# Editing an antibody against an FMN-binding protein

A tryptophan sits in a short helix of this FMN-binding protein, near a loop that carries neighbouring aspartates. Helix and loop together form the site for an antibody Fv, made of a VH and a VL chain. Every structure and binding outcome here comes from computation, with nothing measured at the bench.

The target: MGTLRWLPLALAAPALVQAAQFATLDEAAKRAFPEATAWRDQLVQATADDIKALAALGGATPRTSTWRALVALKGEQVLGVIVADAVVGKFELIDYAVAVGSDGHVRSIEVLNYRESHGYEIKLPAWRKQFVGKDARAPLRIGDDIANISGATLSCTHVTDGVRHIVALLERLHASGRL

The starting Fv: VH: QVQLVQSGAEVKKPGSSVKVSCKASGGSVNDYLISWVRQAPGQGLEWMGWIVHRYGLFNYAQKFQGRVIITADESSNTAYMELNSLKSEDTAVYYCAKGGSVDSEDFDLGYYGYFEIWGQGTMVTVSS VL: DIVLTQTPLSLPVSLGDQASISCRSSQSLLDSDGINLLHWYLQKPGQSPKLLIYKASNRASGVPDRFSGSGSGTDFTLKISRVEAEDLGVYFCSQSVNTVPITFGAGTKLELK

Predicted structure:
Amino acid sequence: MGTLRWLPLALAAPALVQAAQFATLDEAAKRAFPEATAWRDQLVQATADDIKALAALGGATPRTSTWRALVALKGEQVLGVIVADAVVGKFELIDYAVAVGSDGHVRSIEVLNYRESHGYEIKLPAWRKQFVGKDARAPLRIGDDIANISGATLSCTHVTDGVRHIVALLERLHASGRL
Amino acid sequence: QVQLVQSGAEVKKPGSSVKVSCKASGGSVNDYLISWVRQAPGQGLEWMGWIVHRYGLFNYAQKFQGRVIITADESSNTAYMELNSLKSEDTAVYYCAKGGSVDSEDFDLGYYGYFEIWGQGTMVTVSS
Amino acid sequence: DIVLTQTPLSLPVSLGDQASISCRSSQSLLDSDGINLLHWYLQKPGQSPKLLIYKASNRASGVPDRFSGSGSGTDFTLKISRVEAEDLGVYFCSQSVNTVPITFGAGTKLELK
Repeated sequence: MGTLRWLPLALAAPALVQAAQFATLDEAAKRAFPEATAWRDQLVQATADDIKALAALGGATPRTSTWRALVALKGEQVLGVIVADAVVGKFELIDYAVAVGSDGHVRSIEVLNYRESHGYEIKLPAWRKQFVGKDARAPLRIGDDIANISGATLSCTHVTDGVRHIVALLERLHASGRL
Repeated sequence: QVQLVQSGAEVKKPGSSVKVSCKASGGSVNDYLISWVRQAPGQGLEWMGWIVHRYGLFNYAQKFQGRVIITADESSNTAYMELNSLKSEDTAVYYCAKGGSVDSEDFDLGYYGYFEIWGQGTMVTVSS
Repeated sequence: DIVLTQTPLSLPVSLGDQASISCRSSQSLLDSDGINLLHWYLQKPGQSPKLLIYKASNRASGVPDRFSGSGSGTDFTLKISRVEAEDLGVYFCSQSVNTVPITFGAGTKLELK
């Protein structure tokens, strides 16, 4: 009596999907700024007006107004910043990082954590390299300046929208002396 | 040595679709950046889109978004370009072209964006 | 879109002349590694284009050394040291710094005087 309900099915359900951790923010930071000699933790903060400006660029409104970042330093020189962000892929959050040089150009993006069984093709180095050199003036849109991956459209689109928002936010903060 | 041989000329009515084939020999279509470029009579060259089939990467010119589909079939070593909802201004010679050979996941798309080998071209005429 | 402006649009020559064709870009064509992503093609009447020069200065396989490419950033030149009859046709430059779209110059027709 009740033996079938005690079977491993209940054990399998709680141990289901574990996020695939491809990188830590620190690892991504060191790859993006290999010349850096020091790092400074920083919170990147957006006002309500900043959030409205980002939402006007299309894509989902940012999920937060505060992002963890690391400022890359070489002696006293600021090389740039790497910002950790998250977007929803199809169903789950994708943690990724955007490294932007002090000149406002993207140095790299990296996937940090991925929590779905499909769409992980966004870790492809060739796909991520498309972001290098982009700035706040670039379209940063799938089917425009960023190529799609067959079978990964939602993940490609949502990460690209997130990058567009982060690049635009950093430009706004720089222009207003807040960064 | 790599060659690209395209399907024959086609005459189409407005509103129909065309699918042009581009068969590779001397290499694998799976390893190429394959582009489609068209040339209207007496006009210059217009890029339509590209794929890197091995990695599922693709992009299309904005002008053709929603009308063009570029694909490849590794087993037949053939790339295809399908253009839907044809109009008279789509009358052109359509070329497939091979960019640089891609042999890893870590490449710069622009670095391979020169067209080493071109197909012979396929004339598509759209007339009522 | 990156606009490529070719000059001249028509270049009449005698066989044996040196010829020079310019391609000017609306934006720098240097990639992040300092490589110029500017390419040259020749299209002879009734034929598909053929690659002559890739990445500003590299001759494609089978292209004679009378063809040379030079330039950097926004200004590029294709030179033919001694024009032969088989060199007649339309020359196009193309850029791949932006791959959506990849763009072409309007062409330069090399023709006999």

Numbering runs sequentially along each chain and follows no antibody scheme. At the outset, VH CDR-H2 lies along the target's 143–150 loop, with VH Leu57 touching target Leu124, Trp127 and Ile149. CDR-H3 covers the helix from Pro125 to Gln130, and CDR-L3 reaches target Asp144.

Each variant is built on and compared with the reference, the best design up to that point.

## VH D108L

What happens when an aspartate in CDR-H3 becomes leucine? D108L is predicted to be very damaging, and the model cannot place the antibody reliably. VH Asp108 has no lasting contact with the target, so lost contacts do not explain this. It may help shape the loop, whose neighbouring residues meet the helix.

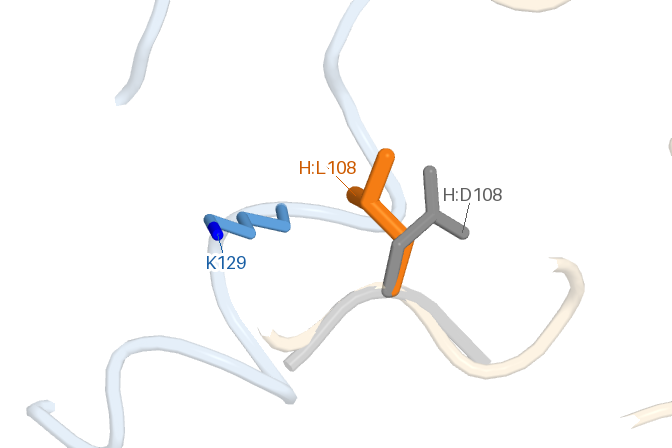
VH D108L laid onto the reference pose near target Lys129, with the old side chain gray, the new one orange and the target blue. Throughout, dashed lines are the polar contacts of just the one model drawn; the text follows the consensus of the predictions, so the two can differ.

## VH F58L

Can leucine stand in for a CDR-H2 phenylalanine? This variant is expected to be a much weaker binder, with no dependable pose. In the reference, VH Phe58 forms a backbone hydrogen bond with target Asn148 and rests against Asn148 and Ser150. Leucine is also hydrophobic, but perhaps lacks the broad, flat face this surface suits.

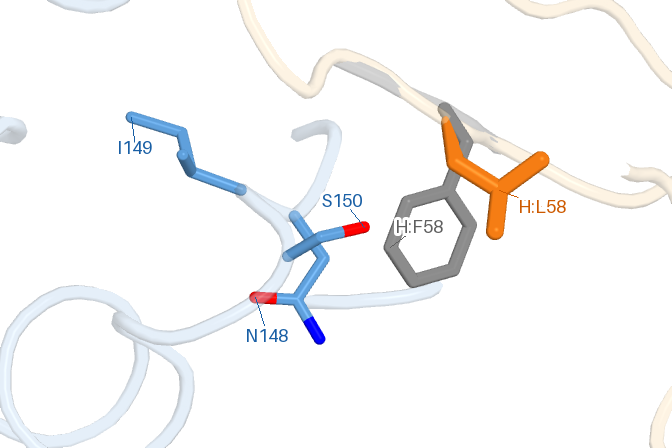
VH F58L laid onto the reference pose, beside target Asn148, Ile149 and Ser150.

## VH Y55E + F107M

What if two aromatic residues change together? With Y55E + F107M, the modelled interface deteriorates sharply and the pose becomes uncertain. VH Tyr55 normally touches target Leu124, and VH Phe107 covers target Ala126. A charge beside leucine and a flexible chain in place of a ring could each be costly, but their effects cannot be separated.

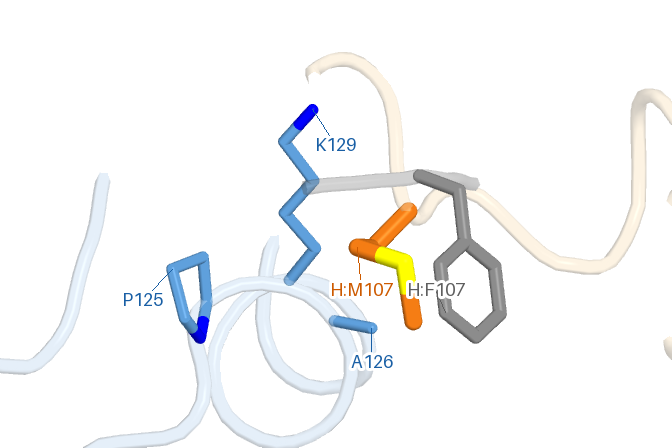
VH F107M laid onto the reference pose, with target Pro125, Ala126 and Lys129.

## VH G56R + E105Y

How do larger residues fare at positions 56 and 105? The pair is predicted to weaken binding severely, leaving no trustworthy pose. In the reference, VH Gly56 hydrogen bonds to target Ser150, backbone to backbone. VH Glu105 does likewise with Ala126 while leaning on Leu124. Added bulk could disturb either close approach.

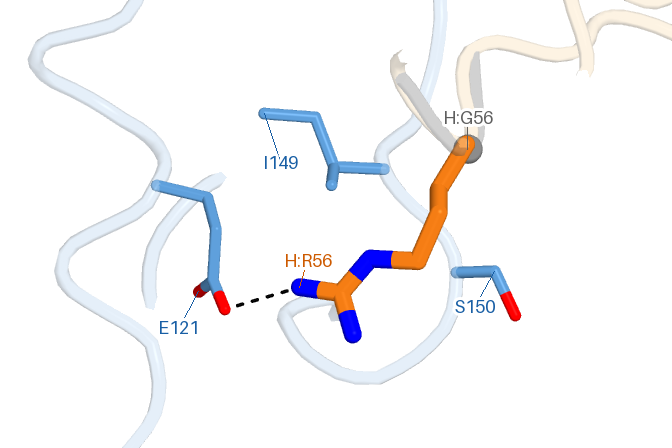
VH G56R, with target Glu121, Ile149 and Ser150.

## VH R54K

Does it matter which positive residue occupies VH 54? R54K is predicted to be tolerated, without a clear gain. Neither arginine nor lysine holds a contact with the target, and the charge is conserved. The starting design remains the reference.

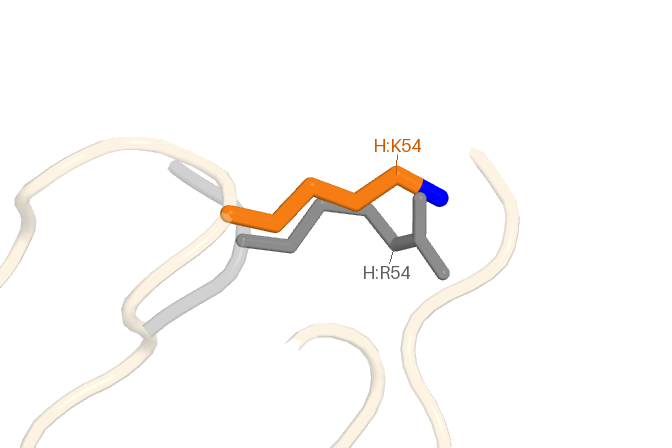
VH R54K, with no target residue close enough to draw.

## VH L109W

How does tryptophan do at position 109 of CDR-H3? The variant is predicted to bind far more weakly, and its placement is unreliable. VH Leu109 sits against Gln130 on the target helix. The much larger, rigid indole may not fit there without shifting the loop.

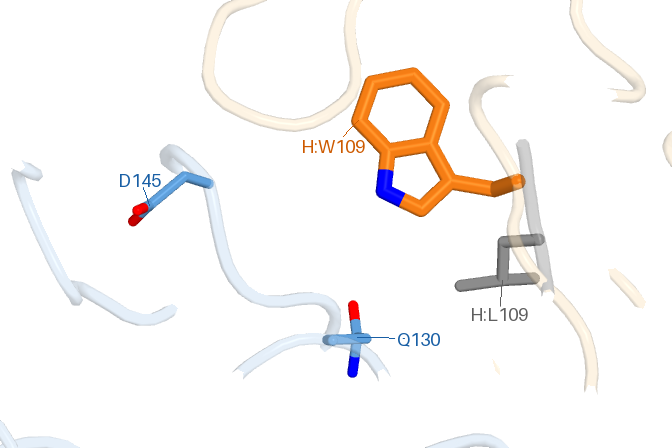
VH L109W, with target Gln130 and Asp145.

## VH G56P + F107M

What about proline at 56, combined with methionine at 107? G56P + F107M is predicted to be highly damaging, and no convincing pose emerges. Proline restricts the backbone where VH Gly56 pairs with target Ser150, while methionine removes the ring over target Ala126. Neither edit is tested alone, so the cause stays open.

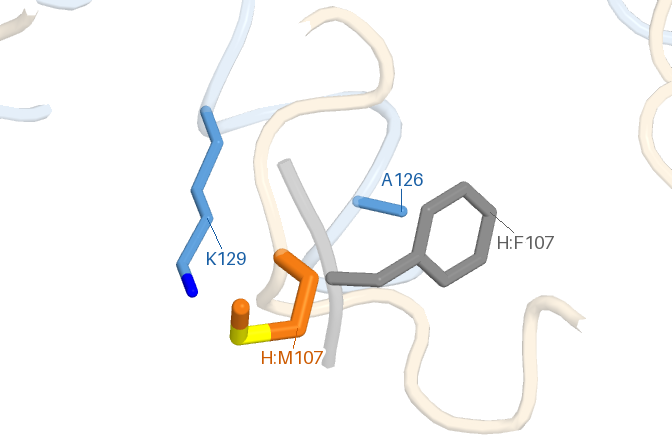
VH F107M laid onto the reference pose, near target Ala126 and Lys129.

## VL V100T

What does a hydroxyl do at VL 100? V100T is predicted to strengthen binding. Valine and threonine both touch target Asp144, so the contacts alone do not explain the gain. Threonine keeps valine's branched shape, and its polarity plausibly suits an acidic neighbour better. This variant becomes the reference.

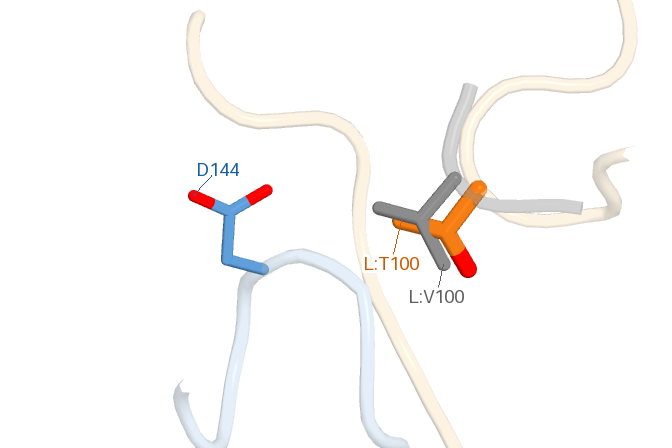
VL V100T beside target Asp144.

## VH E105S

Can a short polar residue replace VH Glu105? The modelled interface deteriorates greatly. Glutamate lies against target Leu124 and makes a backbone hydrogen bond with Ala126, whereas serine only grazes Ala126. The longer side chain may help hold the backbone in position for that bond.

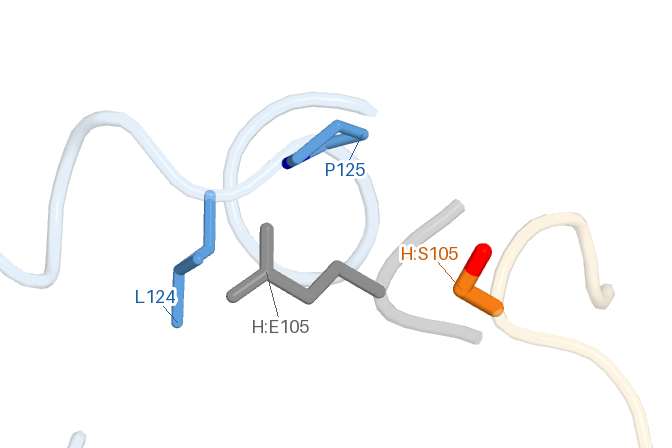
VH E105S, with target Leu124 and Pro125.

## VL P101R

What follows from swapping a CDR-L3 proline for arginine? P101R is predicted to be advantageous. VL Pro101 has no persistent target contact, but Arg101 lies against target Asp144, forms a salt bridge with it and hydrogen bonds to the Gly143 backbone.

Next door, VL Thr100 trades its packing against Asp144 for a hydrogen bond to that residue's backbone, and now touches target Ile146 and Ala147. Both charge pairing and the rearranged contacts probably contribute. The reference now carries V100T + P101R.

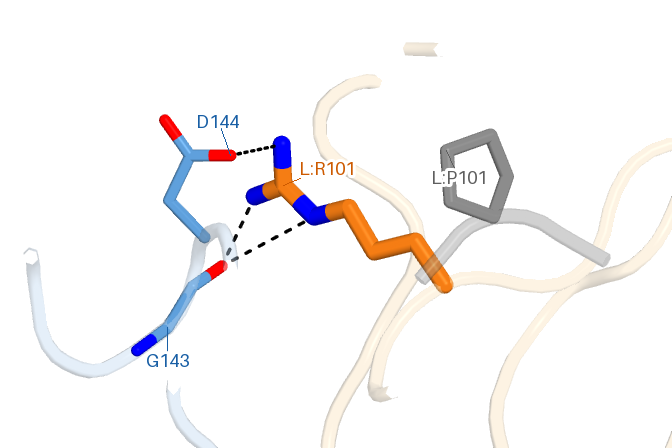
VL P101R, with target Gly143 and Asp144.

## VH N30S

Does a change in CDR-H1 register? N30S leaves predicted binding about the same. Neither asparagine nor serine engages the target steadily, which fits a neutral result. The edit is not kept.

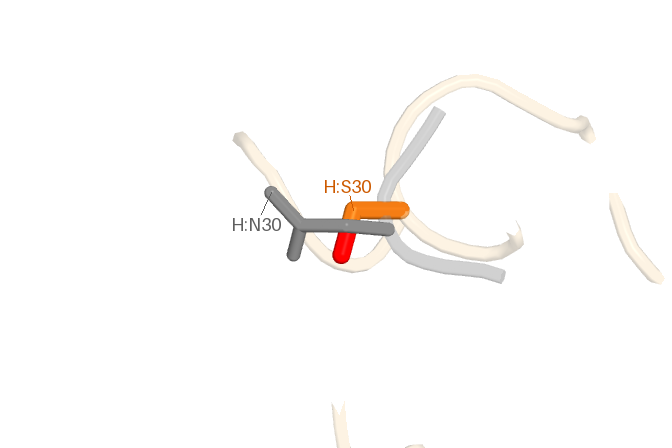
VH N30S, with no target residue near enough to show.

## VH F58L with the edited VL

How does F58L fare alongside VL Thr100 and Arg101? It is again expected to be a much weaker binder. This time there is a pose to inspect: VH Leu58 keeps the backbone bond to target Asn148 but loses the ring's packing against Asn148 and Ser150. VH Leu109 also parts from target Gln130. The backbone bond alone appears insufficient.

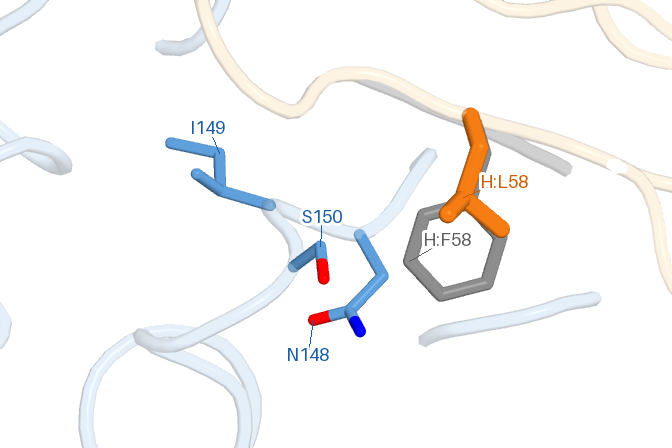
VH F58L, with target Asn148, Ile149 and Ser150.

## VH F58H

What about a different ring at VH 58? F58H is predicted to weaken binding, though less drastically than leucine. Histidine preserves the backbone bond to target Asn148 and the packing against Asn148 and Ser150. It even adds a hydrogen bond to Ser150, as does the VH Gly56 backbone.

The contacts therefore do not account for the loss. One reading that fits both replacements is that this spot favors a ring, preferably a large, nonpolar one. Phe58 stays.

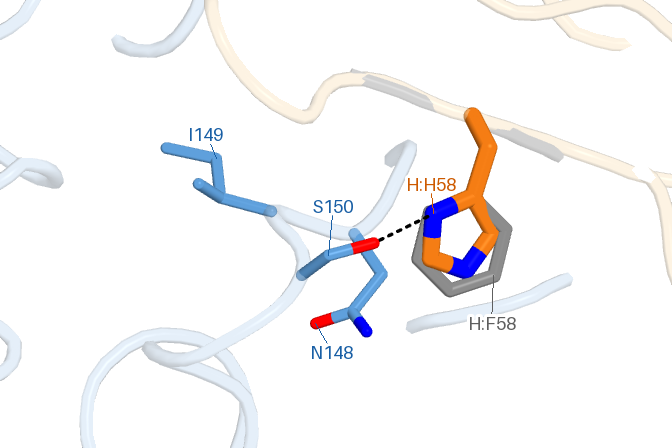
VH F58H, with target Asn148, Ile149 and Ser150.

## VL T100L

How does leucine compare with threonine at VL 100? This variant is predicted to bind more weakly. Thr100 hydrogen bonds to the backbone of target Asp144 and nestles against Asp145, Ile146 and Ala147. Leucine reaches only Ala147, and VH Asn59 loses its own bond to the Asp144 backbone. Since threonine also beats valine, a compact polar side chain seems the best fit.

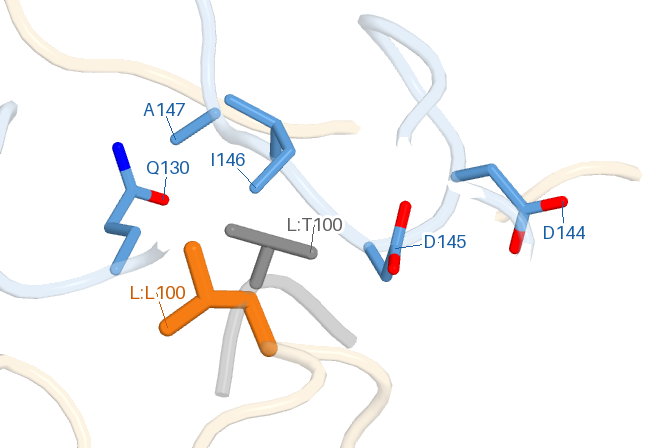
VL T100L, with target Gln130 and Asp144 through Ala147.

## VH E105F

Would phenylalanine suit the position beside target Leu124? E105F is predicted to weaken binding greatly. The ring merely brushes target Pro125 and Ala126, and glutamate's backbone bond and Leu124 contact disappear. VH Leu57 also leaves Leu124, while VH Asp106 loses touch with Pro125. With serine too short and aromatic rings apparently awkward, glutamate's length and flexibility may be what matters. It is retained.

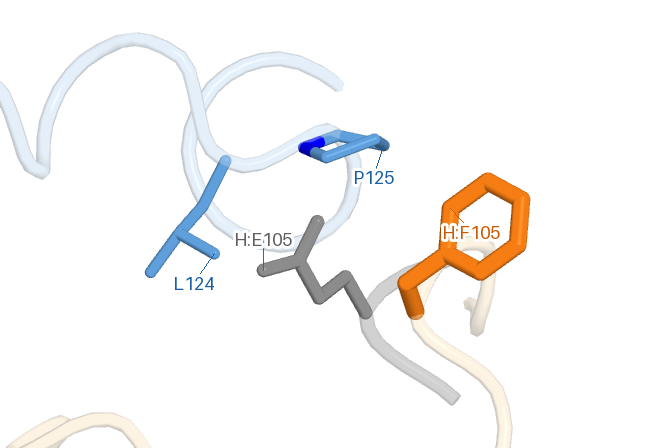
VH E105F, with target Leu124 and Pro125.

## VH W50F + VL N98G

What comes of shrinking one residue in each chain? The modelled interface improves. VH Phe50 touches target Ala147 just as tryptophan does. VL Gly98 gives up asparagine's hydrogen bond to the target Val132 backbone, and VL Thr100 no longer meets target Ile146.

These contacts do not explain the gain. A smaller ring or a more flexible CDR-L3 might ease the fit, but neither edit can be credited individually. Both are carried forward.

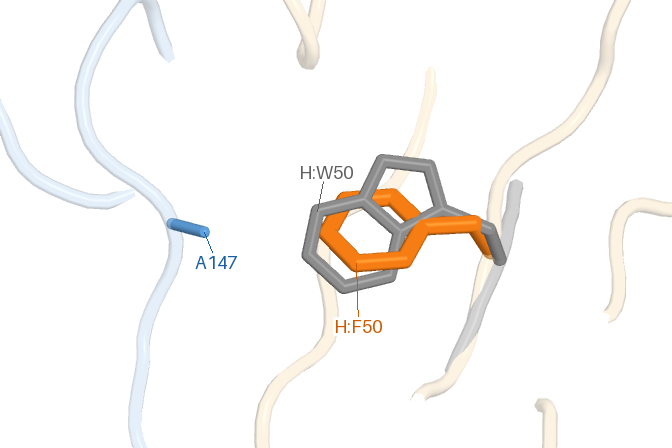
VH W50F beside target Ala147.

## What this target wants from a binder

The best design combines VH W50F with VL N98G + V100T + P101R. It has a confidently modelled interface and is expected to be a much stronger binder than the starting Fv.

Its sequence: VH: QVQLVQSGAEVKKPGSSVKVSCKASGGSVNDYLISWVRQAPGQGLEWMGFIVHRYGLFNYAQKFQGRVIITADESSNTAYMELNSLKSEDTAVYYCAKGGSVDSEDFDLGYYGYFEIWGQGTMVTVSS VL: DIVLTQTPLSLPVSLGDQASISCRSSQSLLDSDGINLLHWYLQKPGQSPKLLIYKASNRASGVPDRFSGSGSGTDFTLKISRVEAEDLGVYFCSQSVGTTRITFGAGTKLELK

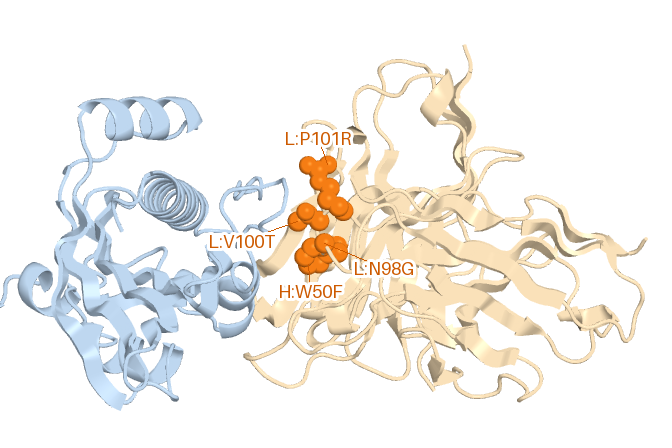
The final complex, with the target pale blue, the binder pale orange and the side chains that differ from the start as orange spheres.

Along the target's 148–150 stretch, the predictions favor backbone pairing through VH Gly56 and Phe58, with a large nonpolar ring at 58. VH Tyr55 and Leu57 supply hydrophobic cover around target Leu124, although neither is tested alone.

At the helix, they favor keeping CDR-H3 as it is: Glu105 against target Leu124, Pro125 and Ala126, Asp106 in a salt bridge with Lys129, Phe107 over Ala126 and a modestly sized Leu109 at Gln130. Even VH Asp108, without a steady contact, seems to matter.

The clearest predicted gains come around target Asp144, which suits a small hydrogen-bonding residue at VL 100 and a positive arginine at VL 101. VH Phe50 and VL Gly98 are supported only as a pair, while the mild swaps at VH 30 and 54 make little difference.

The predictions argue against leucine or histidine at VH 58, serine or phenylalanine at VH 105, leucine at VH 108 or VL 100, and tryptophan at VH 109. They also disfavor every tested pair that replaces VH Gly56 or Phe107.